Mutating a minibinder against a nuclear transport factor 2 family protein

The target was a nuclear transport factor 2 family protein from Phenylobacterium.

Target sequence: MQTIENKEIVATAMAALATGDNRPFYEAMAEDVIWRPMVGGVWGDVHHGRARARDNLFAPLRKQYASAYTNTATNIFAAGDAVIVEAQGAVTLKSGKTYNNRYCFVIEMADGKMQEVREYLDSALAEAVLELLKG

Starting minibinder: SLTIDLSDEEADIAQDLIEELEASGEAVNVTEKDFMKRFAERTGNPEIAALAKMSPEELDRAVMELAKNGDKAAEIVFDFQGF

Co-folded model of the target and the binder:
Amino acid sequence: MQTIENKEIVATAMAALATGDNRPFYEAMAEDVIWRPMVGGVWGDVHHGRARARDNLFAPLRKQYASAYTNTATNIFAAGDAVIVEAQGAVTLKSGKTYNNRYCFVIEMADGKMQEVREYLDSALAEAVLELLKG
Amino acid sequence: SLTIDLSDEEADIAQDLIEELEASGEAVNVTEKDFMKRFAERTGNPEIAALAKMSPEELDRAVMELAKNGDKAAEIVFDFQGF
């Protein structure tokens, strides 16, 4: 029951994000979420809290975008309190380059919210086309 | 709790501020709180100044609530700091 409800919460957030509406995804995040990019280097800093993830990860990346960012779930799995999303990103950068990364989000749910997100992505693509995050 | 009703003119000012920050190269370094401080200064609006004094966590919650309720300036701020 909770596993199915958690899957539906995440699926709803991803459905909106596929259209470029990120608000349901942000609302599904716990205020004290832990956002963990599973990559090395400056991209791999762990962000404790939704406000900090926005200011230190999401916003600096968004400032490089020239188009609406979309991320479309291609598969969603659920087991226990975890929801796993495979997804295809799409965005054009201000540089003119295309940044269509592929993601696997492992999302630990608590109380109907995303409590921890482990973000797996193609770091070679990110490093090739994105400017480094500011330290 | 603070009740806030920002105008279409303030939404335009928020957008102008974003464009200025992007043109100057400052945008990448601007937190939501930093933006709100600059927005308060530009508008002289005491309700925006009150937002600018919140902790980052309180401000995140407040901006999301305002945007959810259709406040156009809050929608602009939320989208500027989103992915």
């Amino acid at each position: 029951m909770q596993t199915i409800e958690n899957k539906e919460i995440v699926a709803t957030a991803m459905a909106a994000l596929a259209t470029g509406d990120n608000r349901p995804f942000y609302e599904a995040m716990a205020e004290d979420v832990i956002w963990r990019p599973m990559v090395g280097g400056v991209w791999g800093d762990v962000h404790h809290g939704r406000a900090r993830a926005r200011d230190n990860l999401f916003a600096p990346l968004r400032k490089q975008y020239a188009s609406a960012y979309t991320n479309t779930a291609t598969n969603i799995f659920a087991a226990g309190d975890a929801v796993i999303v495979e997804a295809q990103g799409a965005v054009t950068l201000k540089s003119g380059k295309t940044y269509n990364n592929r993601y696997c989000f492992v999302i630990e749910m608590a109380d109907g919210k995303m409590q921890e997100v482990r973000e797996y992505l193609d770091s070679a693509l990110a490093e090739a086309v994105l400017e480094l995050l500011k330290g | 709790s603070l009740t806030i009703d920002l105008s279409d003119e303030e939404a335009d000012i928020a957008q102008d501020l974003i464009e200025e920050l992007e043109a100057s190269g400052e945008a990448v370094n601007v937190t939501e709180k930093d933006f709100m401080k600059r927005f308060a200064e530009r508008t002289g609006n005491p309700e925006i100044a009150a937002l600018a004094k919140m902790s980052p966590e309180e401000l995140d919650r407040a901006v999301m609530e305002l945007a959810k309720n259709g406040d156009k300036a809050a929608e602009i701020v939320f989208d500027f700091q989103g992915f």

Nothing here was measured at the bench; both the structures and the effects of the mutations are computed predictions.

1. Ala27Phe with Glu32Arg was predicted to be very harmful relative to the starting design. The binder's Ala27, in a loop, had made a backbone hydrogen bond to target Lys63, while its Glu32, on helix 2, had formed a salt bridge with target Arg54 and a backbone hydrogen bond to target Asp55. The mutant could not be placed reliably. An arginine facing Arg54 may have been repelled, but the bulky phenylalanine could also have contributed.

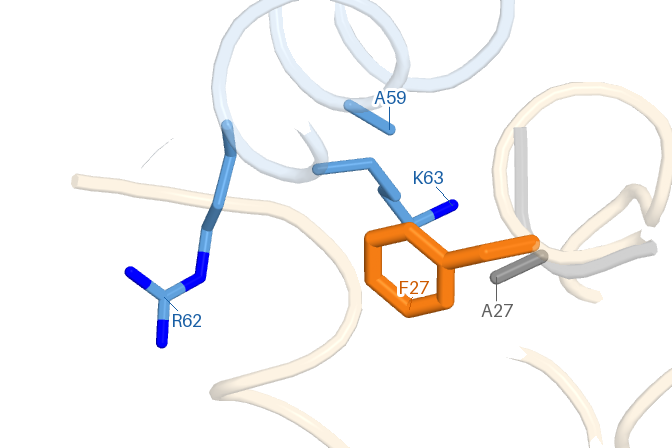
Ala27Phe overlaid on the earlier pose, with the old side chain in gray, the new one in orange and target Ala59, Arg62 and Lys63 in blue. The close-ups each come from a single predicted structure, whose polar contacts are dashed; the text follows the consensus of the predictions, so the two can differ.

2. Arg61Leu was predicted to do great harm. On binder helix 4, Arg61 had rested against target Glu31 and formed a salt bridge with it. Leucine cannot pair with a carboxylate, which may explain why no convincing complex emerged.

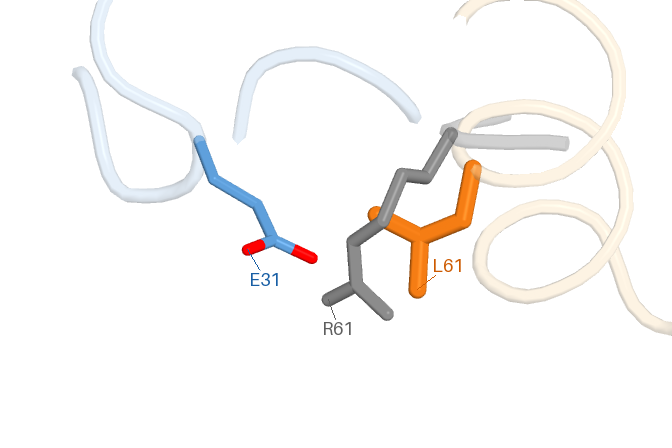
Arg61Leu beside target Glu31.

3. Glu75Pro and Phe83Trp together came out as severely harmful in the prediction. The binder's Glu75, on helix 5, had formed a salt bridge with target Arg23, and its terminal Phe83 had lain against target Tyr26. The mutant's position was uncertain. Proline may have distorted the helix, or tryptophan may have been too large.

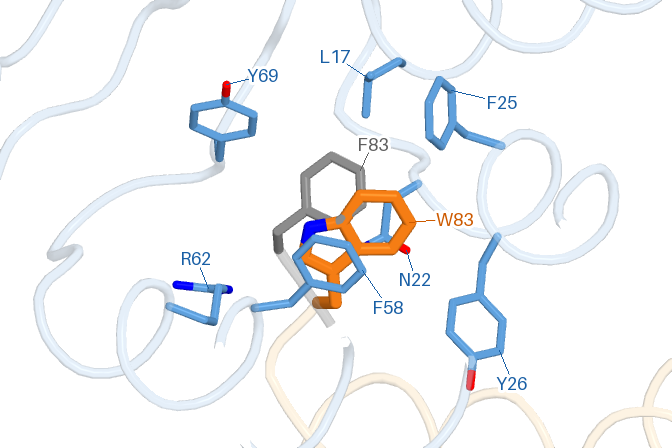
Phe83Trp among target residues including Asn22, Tyr26, Phe58 and Tyr69.

4. For Val77Gln, the predicted effect was strongly harmful. Val77, on binder helix 5, had only grazed target Arg54, yet the mutant had no dependable placement. So faint a contact did not explain the result.

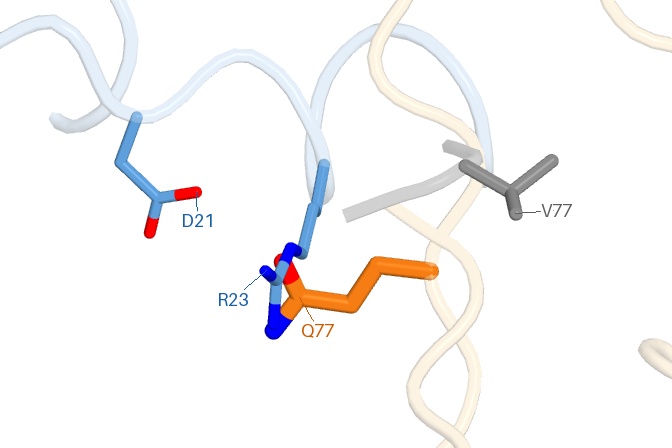
Val77Gln superimposed on the earlier pose, near target Asp21 and Arg23.

5. Combining Glu32Asn with Gln81Val was predicted to be very harmful. Gln81, on binder helix 5, had touched target Arg54 and Ala59 and hydrogen-bonded to target Asp55 and Lys63. No trustworthy arrangement remained. Asparagine lacks the charge that had paired binder Glu32 with Arg54, and short, branched valine suits helices poorly, so either mutation could have been responsible.

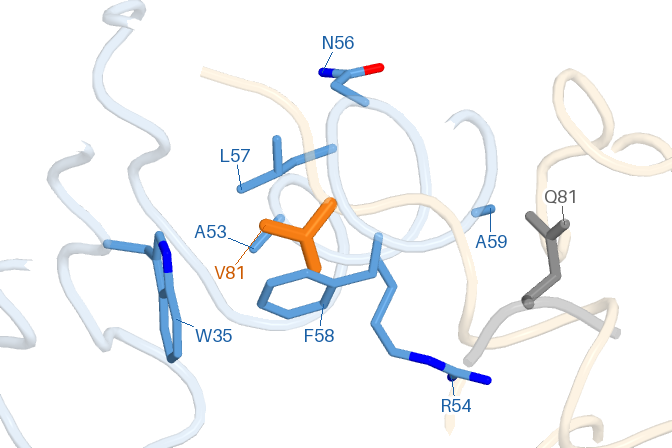
Gln81Val laid over the earlier pose, with target residues including Arg54, Phe58 and Ala59.

6. Glu75Phe plus Phe78Leu gave a mutant predicted to be much worse off. Both positions lay on binder helix 5, where Glu75 had paired with target Arg23 and Phe78 had leaned on target Arg23 and Arg54. The new contacts were unclear. Aromatic rings sit well against arginine, so losing the ring at 78 may have mattered, although neither mutation was tried alone.

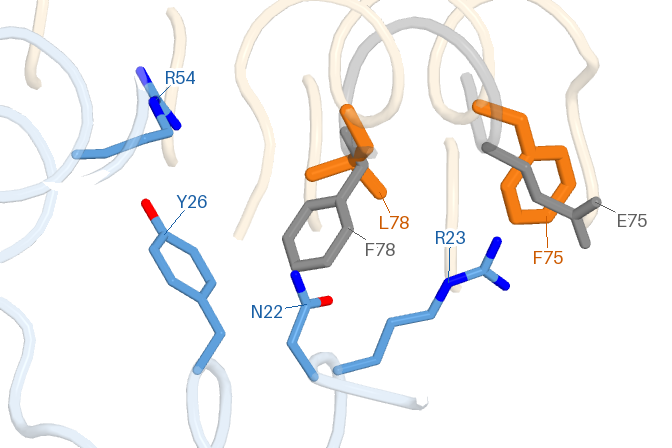
Phe78Leu and Glu75Phe with target Asn22, Arg23, Tyr26 and Arg54.

7. Thr31Asn with Phe80Glu was predicted to be highly harmful. The binder's loop residue Thr31 had sat against target Asp55, and its Phe80, on helix 5, against target Lys63. Glutamate could in principle pair with that lysine, but the mutant found no well-defined position. Losing the ring or altering the loop could each account for this.

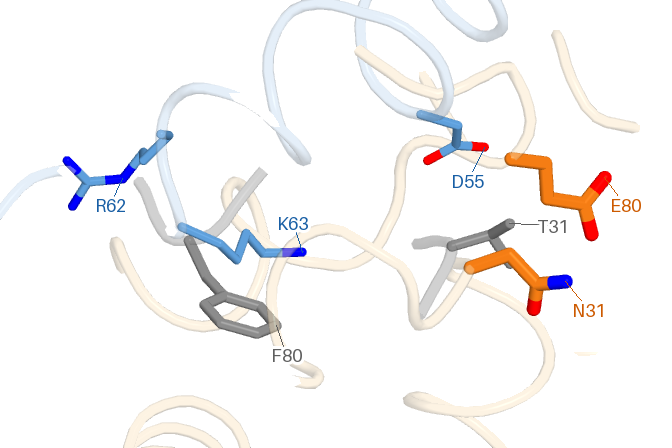
Phe80Glu and Thr31Asn overlaid on the earlier pose, with target Asp55, Arg62 and Lys63.

8. The prediction for Glu22Arg with Glu32Val was one of severe harm. Glu22, on binder helix 1, had made no consistent contact with the target, whereas binder Glu32 had engaged target Arg54 and Asp55. The complex was too uncertain to interpret. Removal of the acid at 32 was a plausible cause, shared with mutants 1 and 5, but each of the three carried a second mutation.

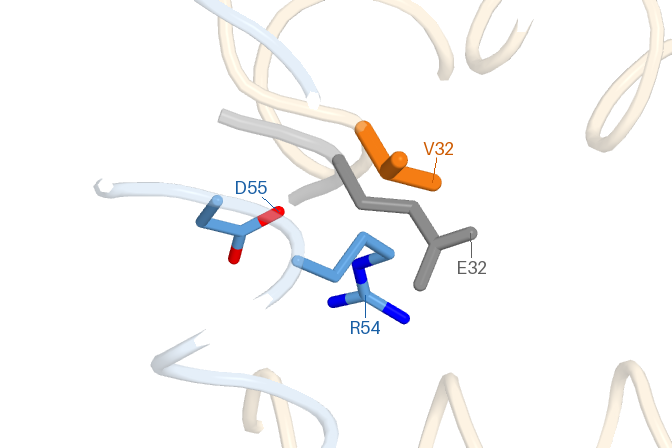
Glu32Val next to target Arg54 and Asp55.

9. On its own, Phe80Leu was predicted to be very harmful. It removed the binder ring that had rested on target Lys63 and left the docking unresolved. Leucine is also hydrophobic, which suggested that this position needed a larger or flatter surface against the lysine's long side chain.

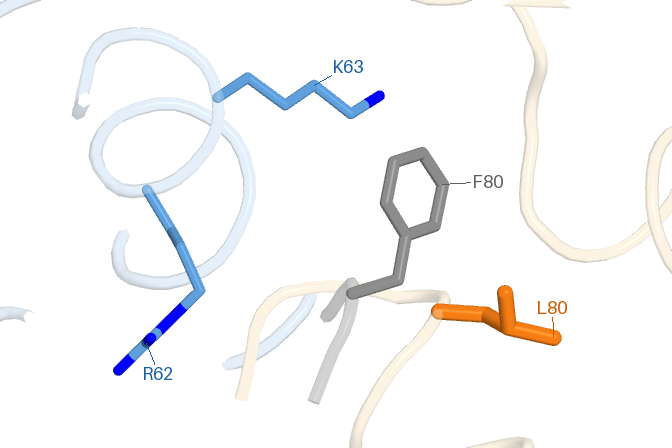
Phe80Leu alongside target Arg62 and Lys63.

10. Thr31His carried a large predicted penalty. The binder's compact threonine had fitted against target Asp55, and with histidine the chains had no reliable fit. The larger ring may have crowded this spot or reshaped the loop. The starting design was still the current lead.

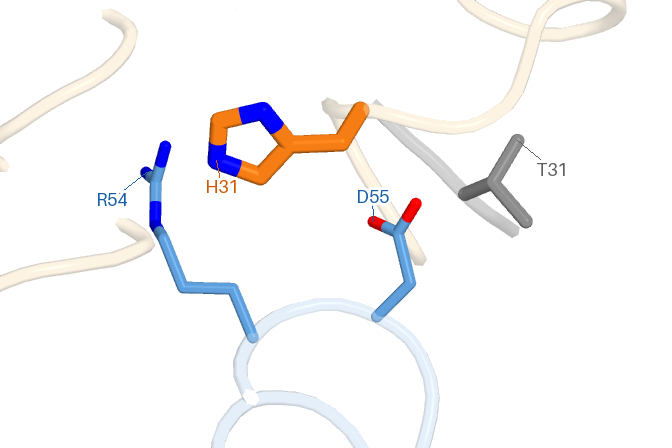
Thr31His superimposed on the earlier pose, beside target Arg54 and Asp55.

11. Gln81Met was predicted to be helpful, and the mutant became the current lead. Methionine gave up glutamine's hydrogen bonds to target Asp55 and Lys63, stayed against target Arg54 and Ala59, and now also packed against Asp55. A flexible nonpolar chain may have suited the carbon-rich parts of these residues better than an amide, which must shed water to enter an interface.

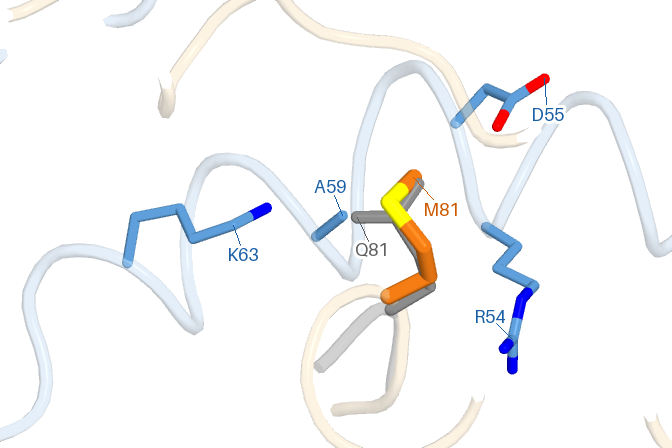
Gln81Met with target Arg54, Asp55, Ala59 and Lys63.

12. Adding Phe80Trp and Gly82Thr was predicted to help, and both joined Met81 in the current lead. Tryptophan kept the packing against target Lys63, though not a backbone hydrogen bond that Phe80 had made to it in the previous lead. On the same helix, Gly82 had only brushed the target, while threonine settled against target Tyr26. Elsewhere, binder Glu32 gained packing with target Arg54, while binder Val28, Phe78 and Met81 lost theirs with target Pro60, Arg54 and Asp55, respectively. The broader ring or the new side chain at 82 may have improved the fit, but their effects could not be separated.

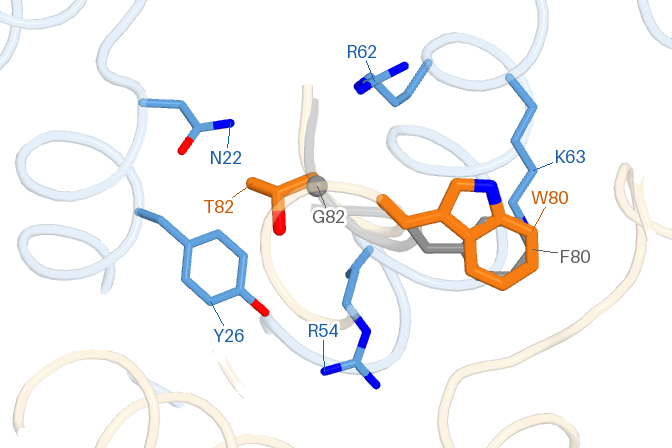
Gly82Thr and Phe80Trp with target Asn22, Tyr26, Arg54, Arg62 and Lys63.

13. Asp60Glu was predicted to be harmful and was not kept. At this position on binder helix 4, both acids hydrogen-bonded to target Tyr26, lay against target Tyr26 and Ala51, and formed salt bridges with target Arg50 and Arg54. Glutamate, however, shifted its packing from Arg54 to Arg50. Binder Val28 and Met81 regained their lost contacts, but binder Glu32 and Met64 lost packing with target Arg54 and Glu27, respectively, and the salt bridge from binder Glu75 to target Arg23 disappeared. The extra methylene may have nudged the whole binder out of its better seating.

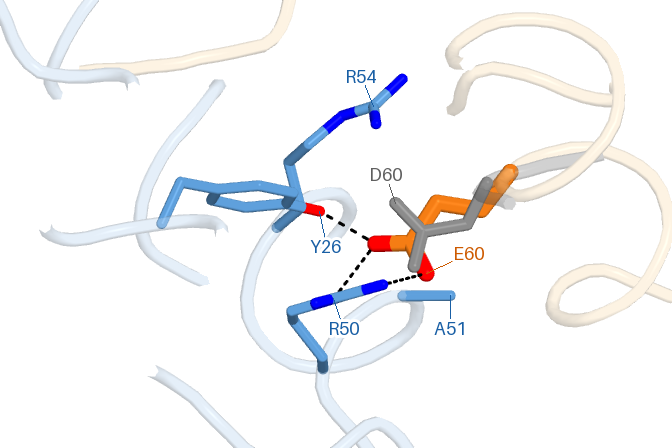
Asp60Glu among target Tyr26, Arg50, Ala51 and Arg54.

14. With Arg38Tyr, the predicted effect was helpful, and the mutation entered the current lead. Neither residue at this site on binder helix 2 made lasting contact with the target. Farther away, binder Val28 returned to target Pro60 and binder Met81 to target Asp55. An indirect effect on the binder's shape was possible, but no direct contact explained the gain.

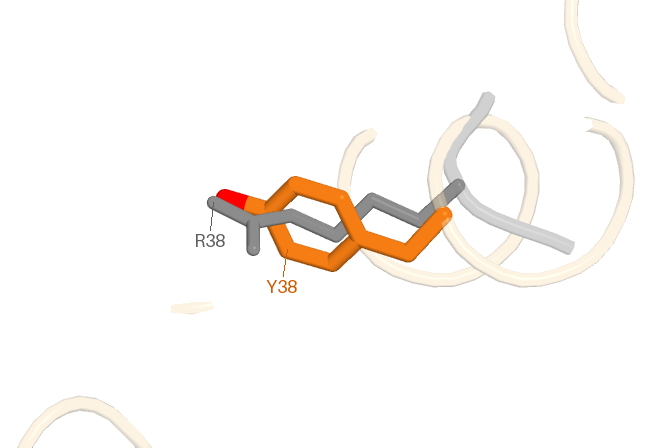
Arg38Tyr, with no target residue near enough to show.

15. Lys53Gly was predicted to be harmless, performing about as well as the current lead, and was not carried forward. Neither lysine nor glycine at this position on binder helix 3 consistently touched the target, which probably explained the tolerance.

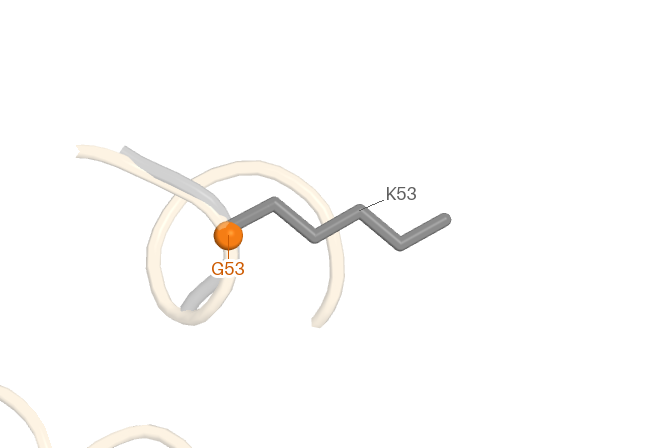
Lys53Gly, with no target residue within drawing range.

16. Glu75Gln was essentially neutral in the prediction, so the current lead kept its glutamate. Binder Glu75 had both packed against target Arg23 and formed a salt bridge with it, whereas glutamine hardly reached it. That bridge therefore appeared dispensable in this design, suggesting that mutants 3 and 6 may have suffered from more than the lost charge.

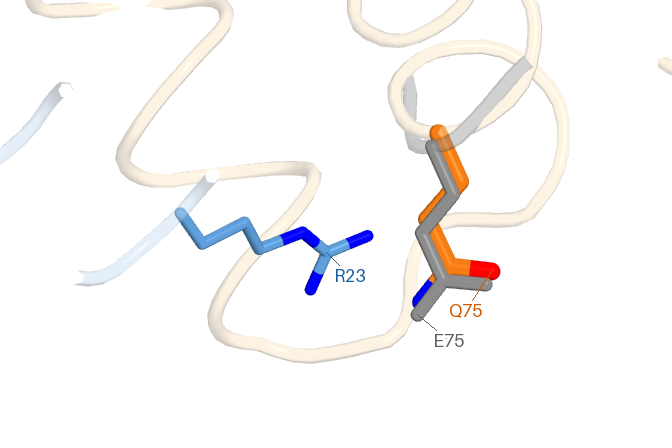
Glu75Gln beside target Arg23.

The best design carried Arg38Tyr, Phe80Trp, Gln81Met and Gly82Thr. It was predicted to be far better than the start, with a confidently modelled interface.

Final sequence: SLTIDLSDEEADIAQDLIEELEASGEAVNVTEKDFMKYFAERTGNPEIAALAKMSPEELDRAVMELAKNGDKAAEIVFDWMTF

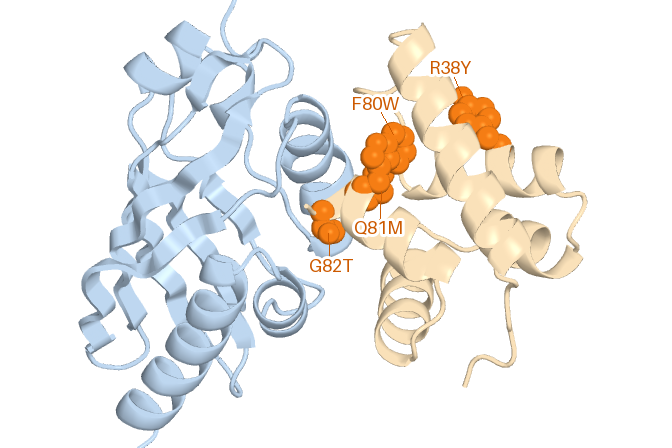
The final complex, with the target in pale blue, the binder in pale orange and the side chains that differ from the start as orange spheres.

Against this target, the predictions favored matching charges. Binder Asp60 paired with target Arg50 and Arg54, binder Glu32 with target Arg54, and binder Arg61 with target Glu31. Single mutations supported a short acid at 60 and arginine at 61, while the case for an acid at 32 rested on double mutants. The final model also paired binder Glu22 and Asp79 with target Lys94 and Arg23, respectively, though neither was tested alone.

The predictions also favored close packing along binder helix 5: a large aromatic at 80 against target Lys63, and methionine at 81 across target Arg54, Asp55 and Ala59. Binder Phe78 and Thr82 met target Tyr26, as did Met64 from helix 4, and the binder's terminal Phe83 reached target Asn22 and Tyr69, but their individual contributions remained unknown. In the binder's loop, compact Thr31 suited target Asp55. Val77 and Tyr38 were preferred in the binder for reasons the contacts left open.

On this predicted evidence, the binder changes to avoid were leucine at 61 or 80, histidine at 31, glutamine at 77, a longer acid at 60 and, less certainly, removal of the acid at 32.